User: The target is the TrpR-related protein YerC/YecD from Gammaproteobacteria.

Target sequence: MKSHHTTKQESLQHLLHAISLLKSTEEAAAFFTDLCTPAELEAMADRWQVVPLLRKGMPYRTIHDETGVSVTTITRVARCLSLGSGGYNLIYERQENT

Starting binder: LSEAEKARLRNIIRSIYGVMEGLAEPYGATMPKLEADAERGESEEEAEAREELARRHFKVFDALHALAQRIIRRIQAS

Predicted starting complex, target first:
């Protein structure tokens, strides 16, 4: 008997939909803590904390020294802010407008 | 700006970040080792060399980032 498997594209969409159902920081903390290893969560937090600092024009050395985030990570976040899908900018601007 | 001109400018921005990524990798491999060696002991000359390496590296990153941002602002203003 041939089993049915969800495609990788479908699995990604199911995950994104689940994320879209989160209603609070508490729900997000529980969901991402279950979903991620501590290292994965730390890497995501590192990337997010760099976003507002780059948007405010902070020099790379200052970002690195204050956060401990690697220059490689800072550069990749900067690239995403410039050439990415707009998700970082969307959430940053939403936070600034509240 | 035309869509073709915007696409060319985005390619330039992509190249700038590519250069920055290529510089960041060897810096990220080198500096943690130098900092670990410093904790075990280093001369004043070694400390100054380590600081100068960091200074030069970050100056380049800031300059390249600023250039990319100027180009981005040109695209956004069009």
């Amino acid at each position: 008997m041939k089993s049915h498997h969800t495609t990788k594209q479908e699995s990604l969409q199911h995950l994104l939909h689940a994320i879209s159902l989160l209603k609070s920081t508490e729900e997000a903390a529980a969901f991402f803590t279950d979903l991620c290893t501590p290292a994965e969560l730390e890497a995501m937090a590192d990337r997010w904390q760099v976003v507002p600092l780059l948007r405010k024009g902070m020099p790379y050395r200052t970002i690195h020294d204050e956060t401990g985030v690697s220059v490689t990570t800072i550069t990749r976040v900067a690239r995403c802010l410039s050439l990415g899908s707009g998700g970082y900018n969307l959430i940053y601007e939403r936070q600034e407008n509240t | 700006l035309s869509e073709a001109e915007k696409a060319r400018l985005r390619n330039i921005i992509r190249s700038i970040y590519g250069v920055m990524e290529g510089l960041a990798e060897p810096y990220g491999a080198t500096m943690p080792k130098l900092e670990a060696d410093a904790e075990r002991g280093e001369s004043e000359e070694e400390a100054e060399a380590r600081e100068e390496l960091a200074r030069r590296h970050f100056k380049v990153f800031d300059a390249l980032h600023a250039l990319a941002q100027r180009i981005i602002r040109r695209i956004q203003a069009s």

All structures and binding changes here are computed predictions, not laboratory measurements.

For the first round, rate the binder mutations E21D and D62V: do they help, hurt or make no difference?

Model: They hurt predicted binding badly. In the template, our starting binder, E21 on helix 1 forms a salt bridge with target R79, while D62 on helix 2 touches target P59 and hydrogen-bonds to the Y60 backbone. Aspartate may fall short of the bridge, and valine's side chain cannot hydrogen-bond, but the variant has no reliable pose to check.

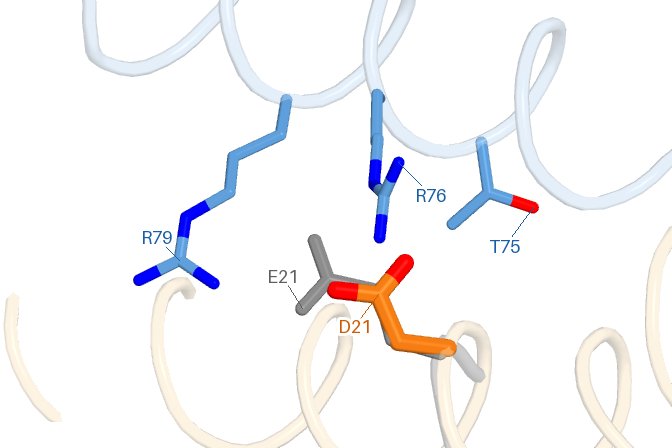
E21D overlaid on the template's pose, with the old side chain gray, the new one orange, and target T75, R76 and R79 blue. Dashes in these pictures mark polar contacts in a single prediction; the text counts only contacts that most of the models share.

User: Should I prioritize Y17D with Y27L?

Model: No, predicted binding falls sharply. On helix 1, Y17 lies against target A78, R79 and S82, hydrogen-bonding to the serine, and Y27 covers target V71. The variant cannot be placed confidently; losing both rings plausibly removes too much packing.

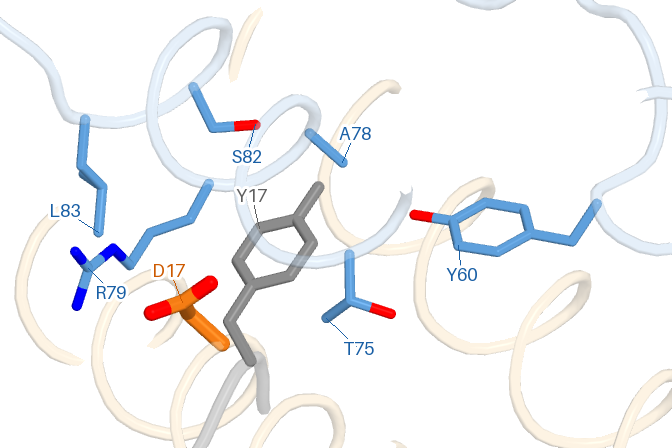
Y17D beside target A78, R79 and S82.

User: With A24L and Q69M, does the binder become less sticky?

Model: Yes, it is predicted to be less sticky. Leucine at 24 meets target V71 and T72, as alanine does. On helix 2, methionine gives up Q69's hydrogen bond to target S82, and binder H65 loses its bond to target Y60. Those polar losses may explain the decline.

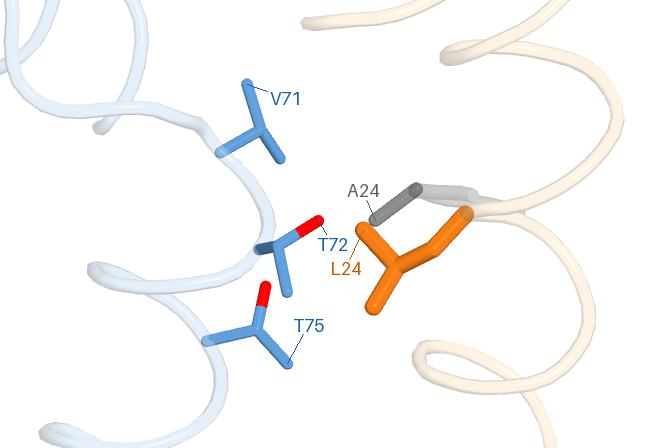
A24L beside target V71, T72 and T75.

User: Do R55Y and F58I make this a weaker binder?

Model: Yes, far weaker in the prediction, with no trustworthy pose. On helix 2, R55 only grazes target R61, whereas F58 nestles among target Y60, R61, H64 and V71. Losing that ring is the likelier cause, though neither mutation is tested alone.

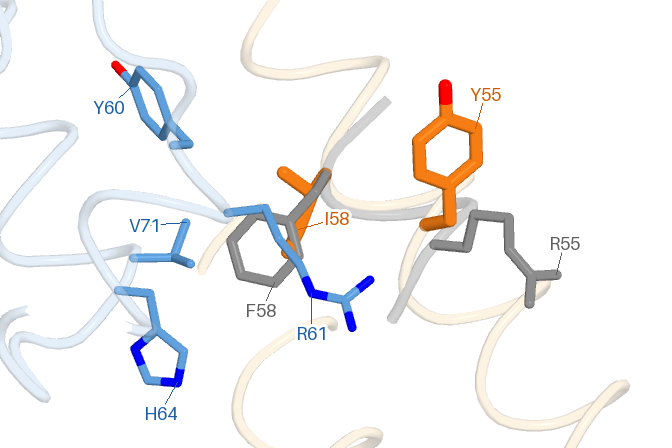
F58I and R55Y near target Y60, R61, H64 and V71.

User: Is F58L with F61L a gain-of-affinity pair?

Model: No, it greatly reduces predicted affinity. Both binder phenylalanines press against target Y60 and V71. Leucines remain hydrophobic but may be too small to fill that space; the variant's placement is too uncertain to tell.

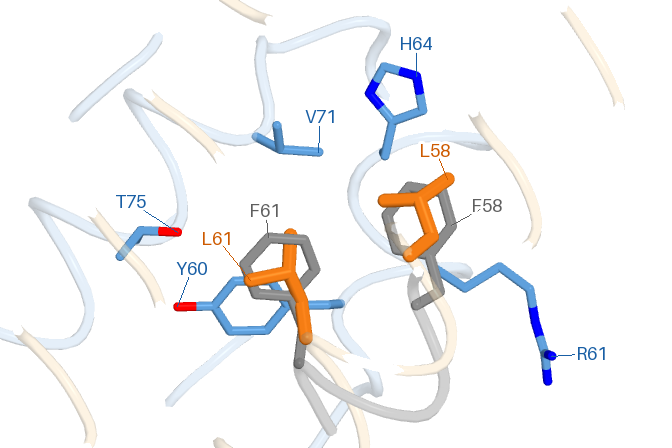
F58L and F61L near target Y60, H64 and V71.

User: Would A54W with F58D make the binder better?

Model: Probably not; it looks far worse, and no dependable complex emerges. Binder A54 just brushes target R61. Tryptophan adds bulk there, while aspartate puts a charge where F58 packs. Every replacement of that ring so far fares badly, suggesting the site favors an aromatic.

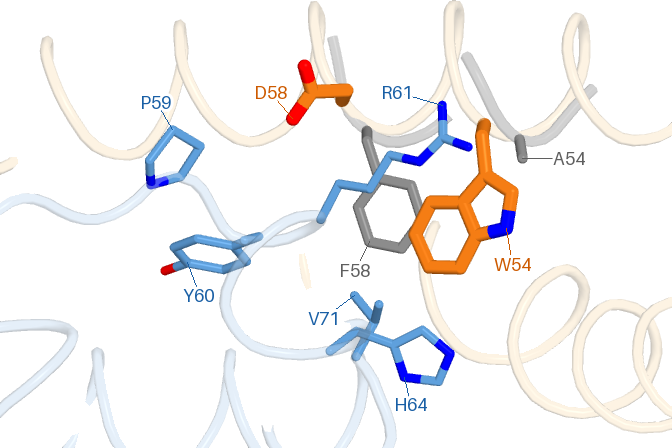
F58D and A54W near target Y60, R61 and H64.

User: How do you rate Y27M with G28D: helpful, harmful or neutral?

Model: Very helpful to predicted binding, and this variant becomes the template. Binder G28 has no steady contact, but D28 sits against target S70 and V71, hydrogen-bonding to the V71 and T72 backbone and to T72's side chain. Those two residues begin a target helix, where exposed backbone NH groups suit a carboxylate. This capping probably outweighs M27's fainter contact with target V71. Binder M31 also gains contact with target H64.

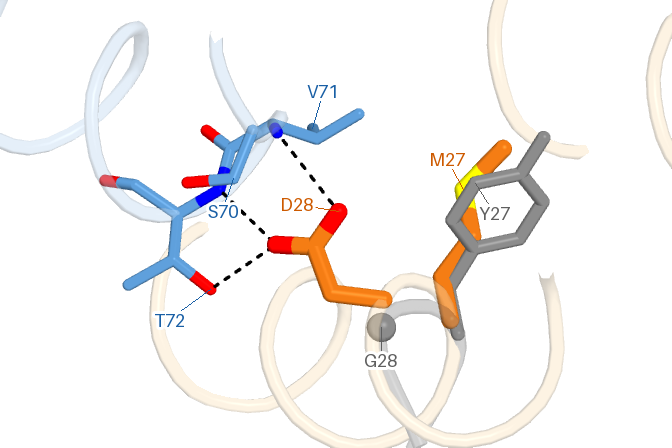
G28D and Y27M near target S70, V71 and T72.

User: Does Y17M with D28Q deserve priority?

Model: No, expected binding falls. Binder M17 trades target S82 for L83. Q28 keeps a hydrogen bond to the target's V71 backbone but none to T72, suggesting a neutral amide caps the helix less well. Binder M20 also loses target T75.

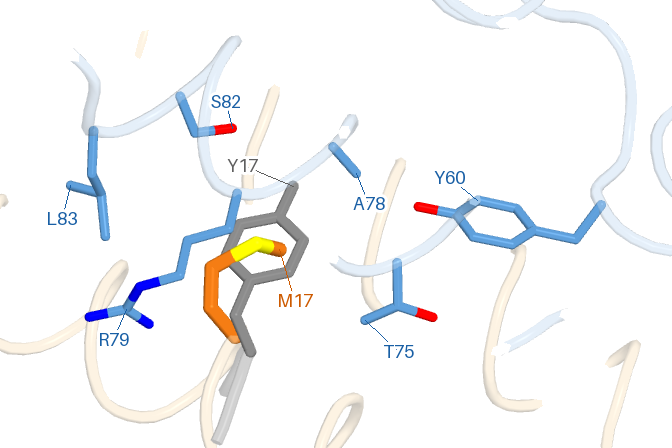
Y17M beside target A78, R79, S82 and L83.

User: Is the binder less sticky with Y17W and D28Y?

Model: Yes, much less, as modelled. Binder W17 spreads farther, reaching target T75 and L83, but lacks the hydrogen bond to S82, and binder R14 leaves target L83. Y28 only rests against target S70. Losing the capping bonds probably costs more than the larger ring supplies.

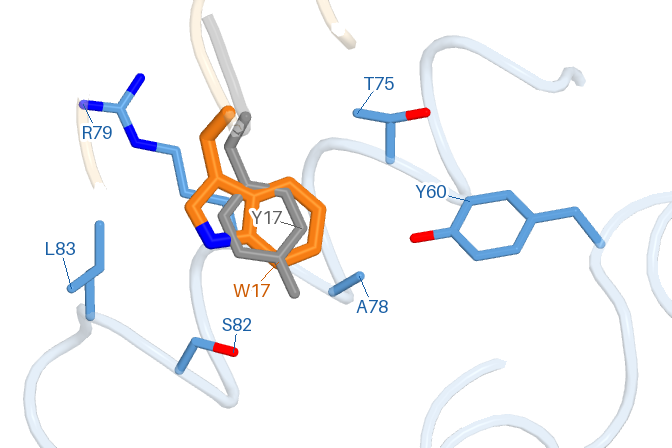
Y17W beside target T75, A78, R79, S82 and L83.

User: Do I13S and M20F weaken binding?

Model: Yes, predicted binding is far weaker. On helix 1, serine gives up most of I13's contact with target L83, although binder Y17 now reaches that residue. F20 meets target Y60 and T75, as methionine does. Lost hydrophobic cover at 13 or a poorly fitting ring at 20 could be responsible.

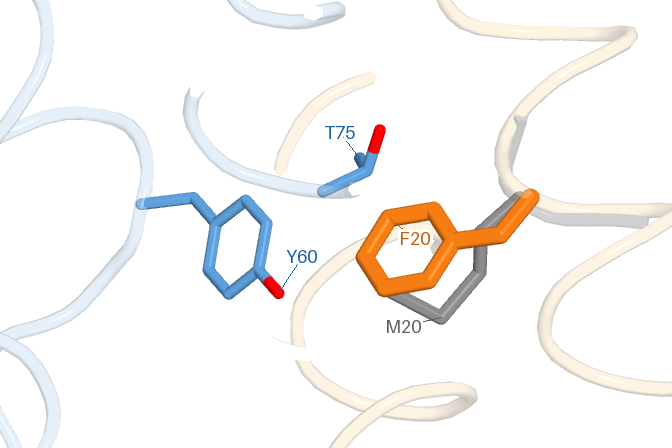
M20F beside target Y60 and T75.

User: Do Y17L and F58W bring a gain in affinity?

Model: No, computed affinity is about the same, so the template stays. Binder W58 keeps phenylalanine's target partners, Y60, R61, H64 and V71, consistent with an aromatic preference. L17 retains target R79 and exchanges A78 and S82 for L83. Binder F61 gains target T75, while binder A24 loses target T72. These changes may offset one another.

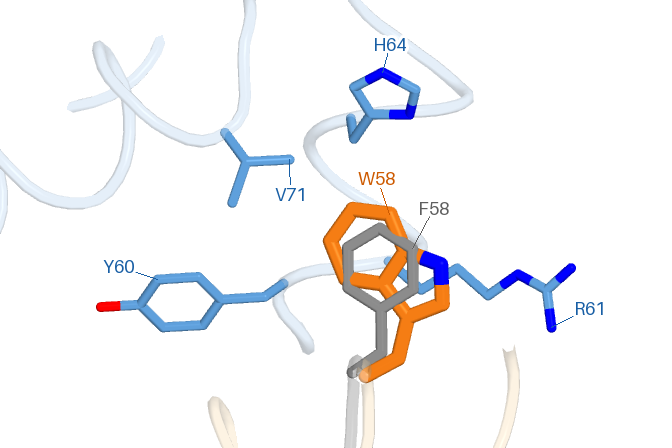
F58W beside target Y60, R61, H64 and V71.

User: Would R14E with E51W improve the binder?

Model: Probably not; it looks worse. R14E removes a positive charge near target R79 while still touching L83, and binder E25 gains a salt bridge to target R76. However, E51W on helix 2 abandons the bridge to target R61 and finds no steady partner, which may be the larger effect.

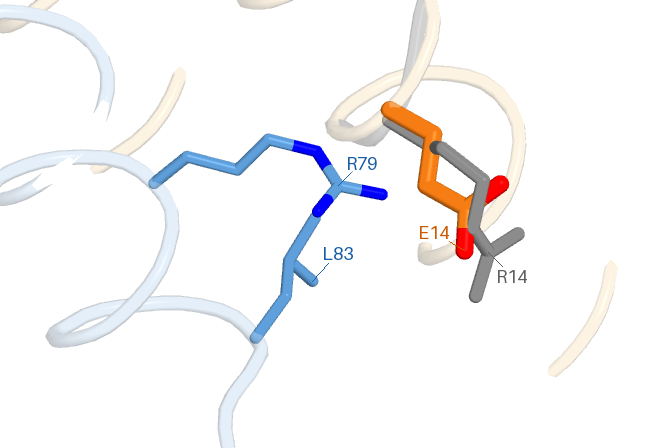
R14E beside target R79 and L83.

User: Rate F61E with H65Y: does it help, hurt or change nothing?

Model: It hurts predicted binding. Binder Y65 contacts target L54, Y60 and A78 but lacks histidine's hydrogen bond to Y60. E61 still lies against target Y60 and V71, where burying a charge is probably costly. Elsewhere, binder Y17 gains a hydrogen bond to the target's A78 backbone, and binder M31 loses target H64.

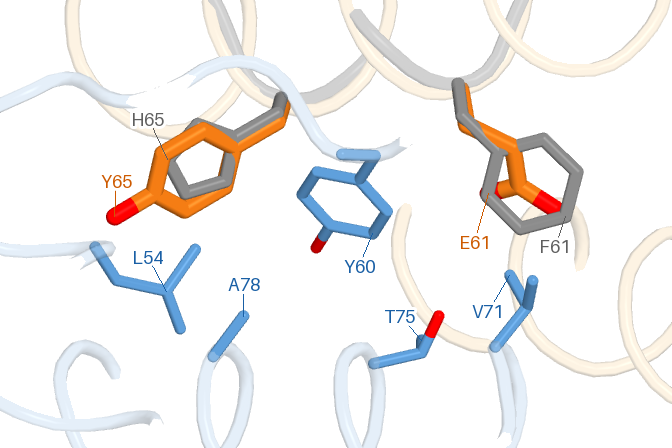
H65Y and F61E near target L54, Y60, V71 and A78.

User: Should I prioritize Y17F with I72L when choosing binders to make?

Model: Yes, predicted binding rises, and this becomes the template. Binder F17 keeps the packing against target A78, R79 and S82 without tyrosine's hydrogen bond, so the hydroxyl seems dispensable. L72 on helix 2 touches target S82 just as isoleucine does. The contacts do not explain the gain.

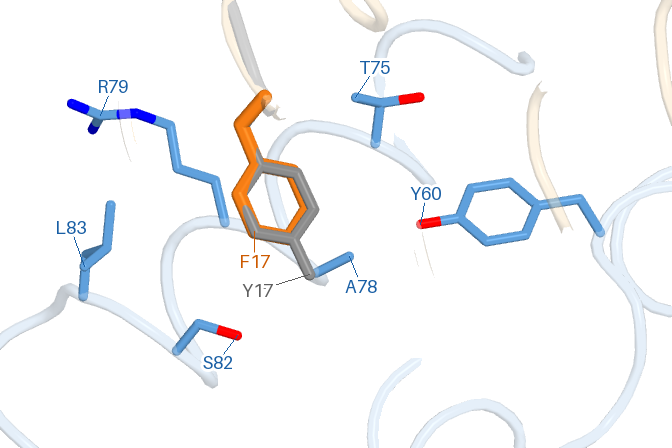
Y17F beside target A78, R79 and S82.

User: Do F17V and D28E leave the binder less sticky?

Model: Yes, according to the prediction. Binder V17 reaches target R79 and L83 but not A78 or S82. E28 keeps the backbone hydrogen bonds, yet loses the bond to target T72's side chain and the packing against V71, perhaps because it is too long. Binder M20 and A24 lose target T75 and T72 respectively, and binder H65 trades its hydrogen bond to target Y60 for contact with A78.

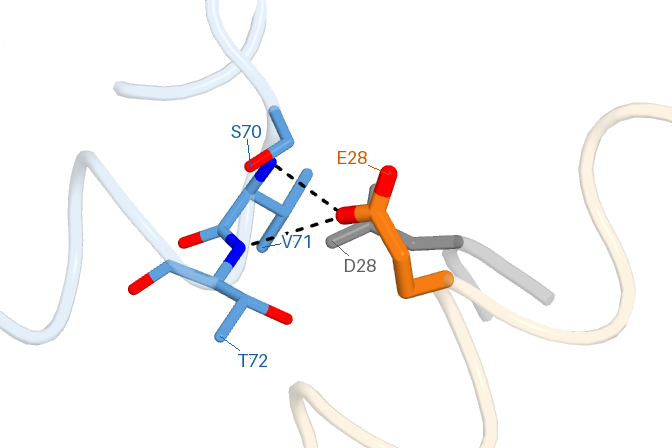
D28E beside target S70, V71 and T72.

User: Is the binder weaker with M20L and D62W?

Model: Yes, it is expected to be weaker. The shorter L20 only skims target Y60 and T75. W62 loses aspartate's contact with target P59 and its bond to the Y60 backbone, and binder F58 slips away from target H64. Both methionine's reach and aspartate's hydrogen bond may matter.

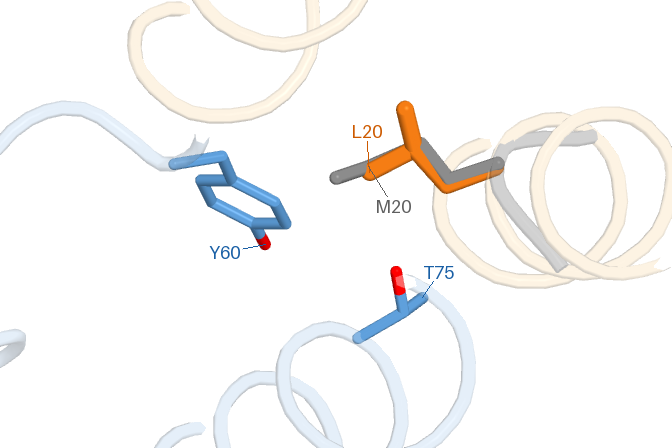
M20L beside target Y60 and T75.

User: Are M27Y and F61M gain-of-affinity mutations?

Model: Together, yes: predicted affinity improves, and both enter the template. Binder M27 has no steady contact in the previous template, and restoring tyrosine recovers target V71. M61 stays against target Y60 but exchanges V71 for T75, while binder M31 loses target H64. The ring and the flexible methionine may share this surface more comfortably.

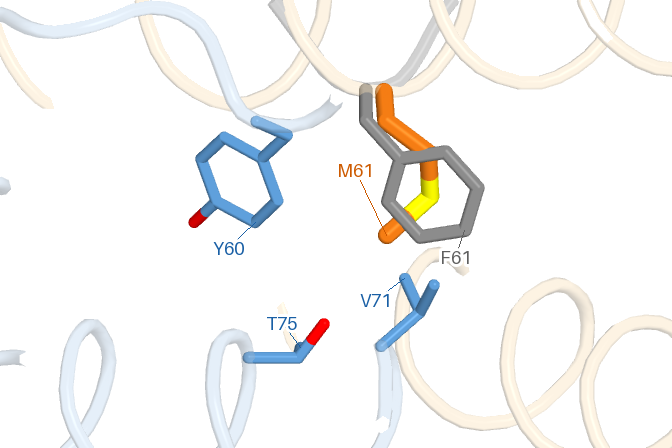
F61M beside target Y60, V71 and T75.

User: Which design ranks highest overall?

Model: The current template, which ranks far above the start and has a confidently predicted interface. It carries Y17F, G28D, F61M and I72L, with position 27 back to tyrosine.

Its sequence: LSEAEKARLRNIIRSIFGVMEGLAEPYDATMPKLEADAERGESEEEAEAREELARRHFKVMDALHALAQRILRRIQAS

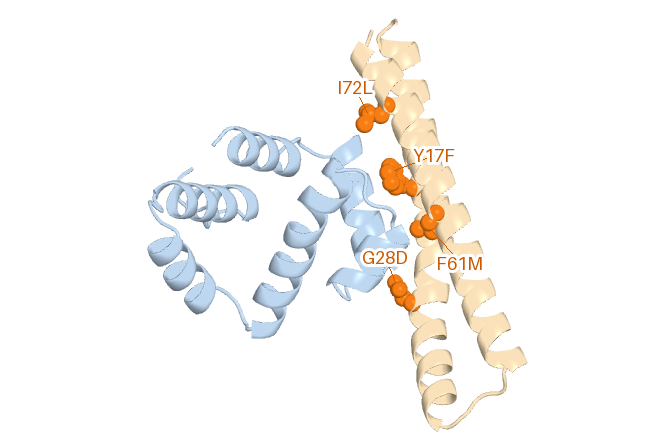
The whole final complex, with the target pale blue, the binder pale orange, and side chains that differ from the start as orange spheres.

User: What does this target want from a binder?

Model: Mutations come in pairs here, so individual preferences are inferred. On binder helix 1, the predictions favor aspartate at 28 to cap the target helix at V71 and T72, and phenylalanine at 17 against target A78, R79 and S82. They also favor hydrophobic I13 by target L83, flexible M20 across target Y60 and T75, and Y27 over target V71.

On helix 2, they favor an aromatic at 58 and methionine at 61 around target Y60, with leucine at 72 by target S82. The best design keeps hydrogen bonds from binder D62, H65 and Q69, plus salt bridges from binder E21, E25 and E51 to target R79, R76 and R61 respectively.

The predictions disfavor longer or bulkier residues at 28, nonaromatic residues at 58, negative charge at 17 or 61, and trading those hydrogen bonds or salt bridges for hydrophobic bulk.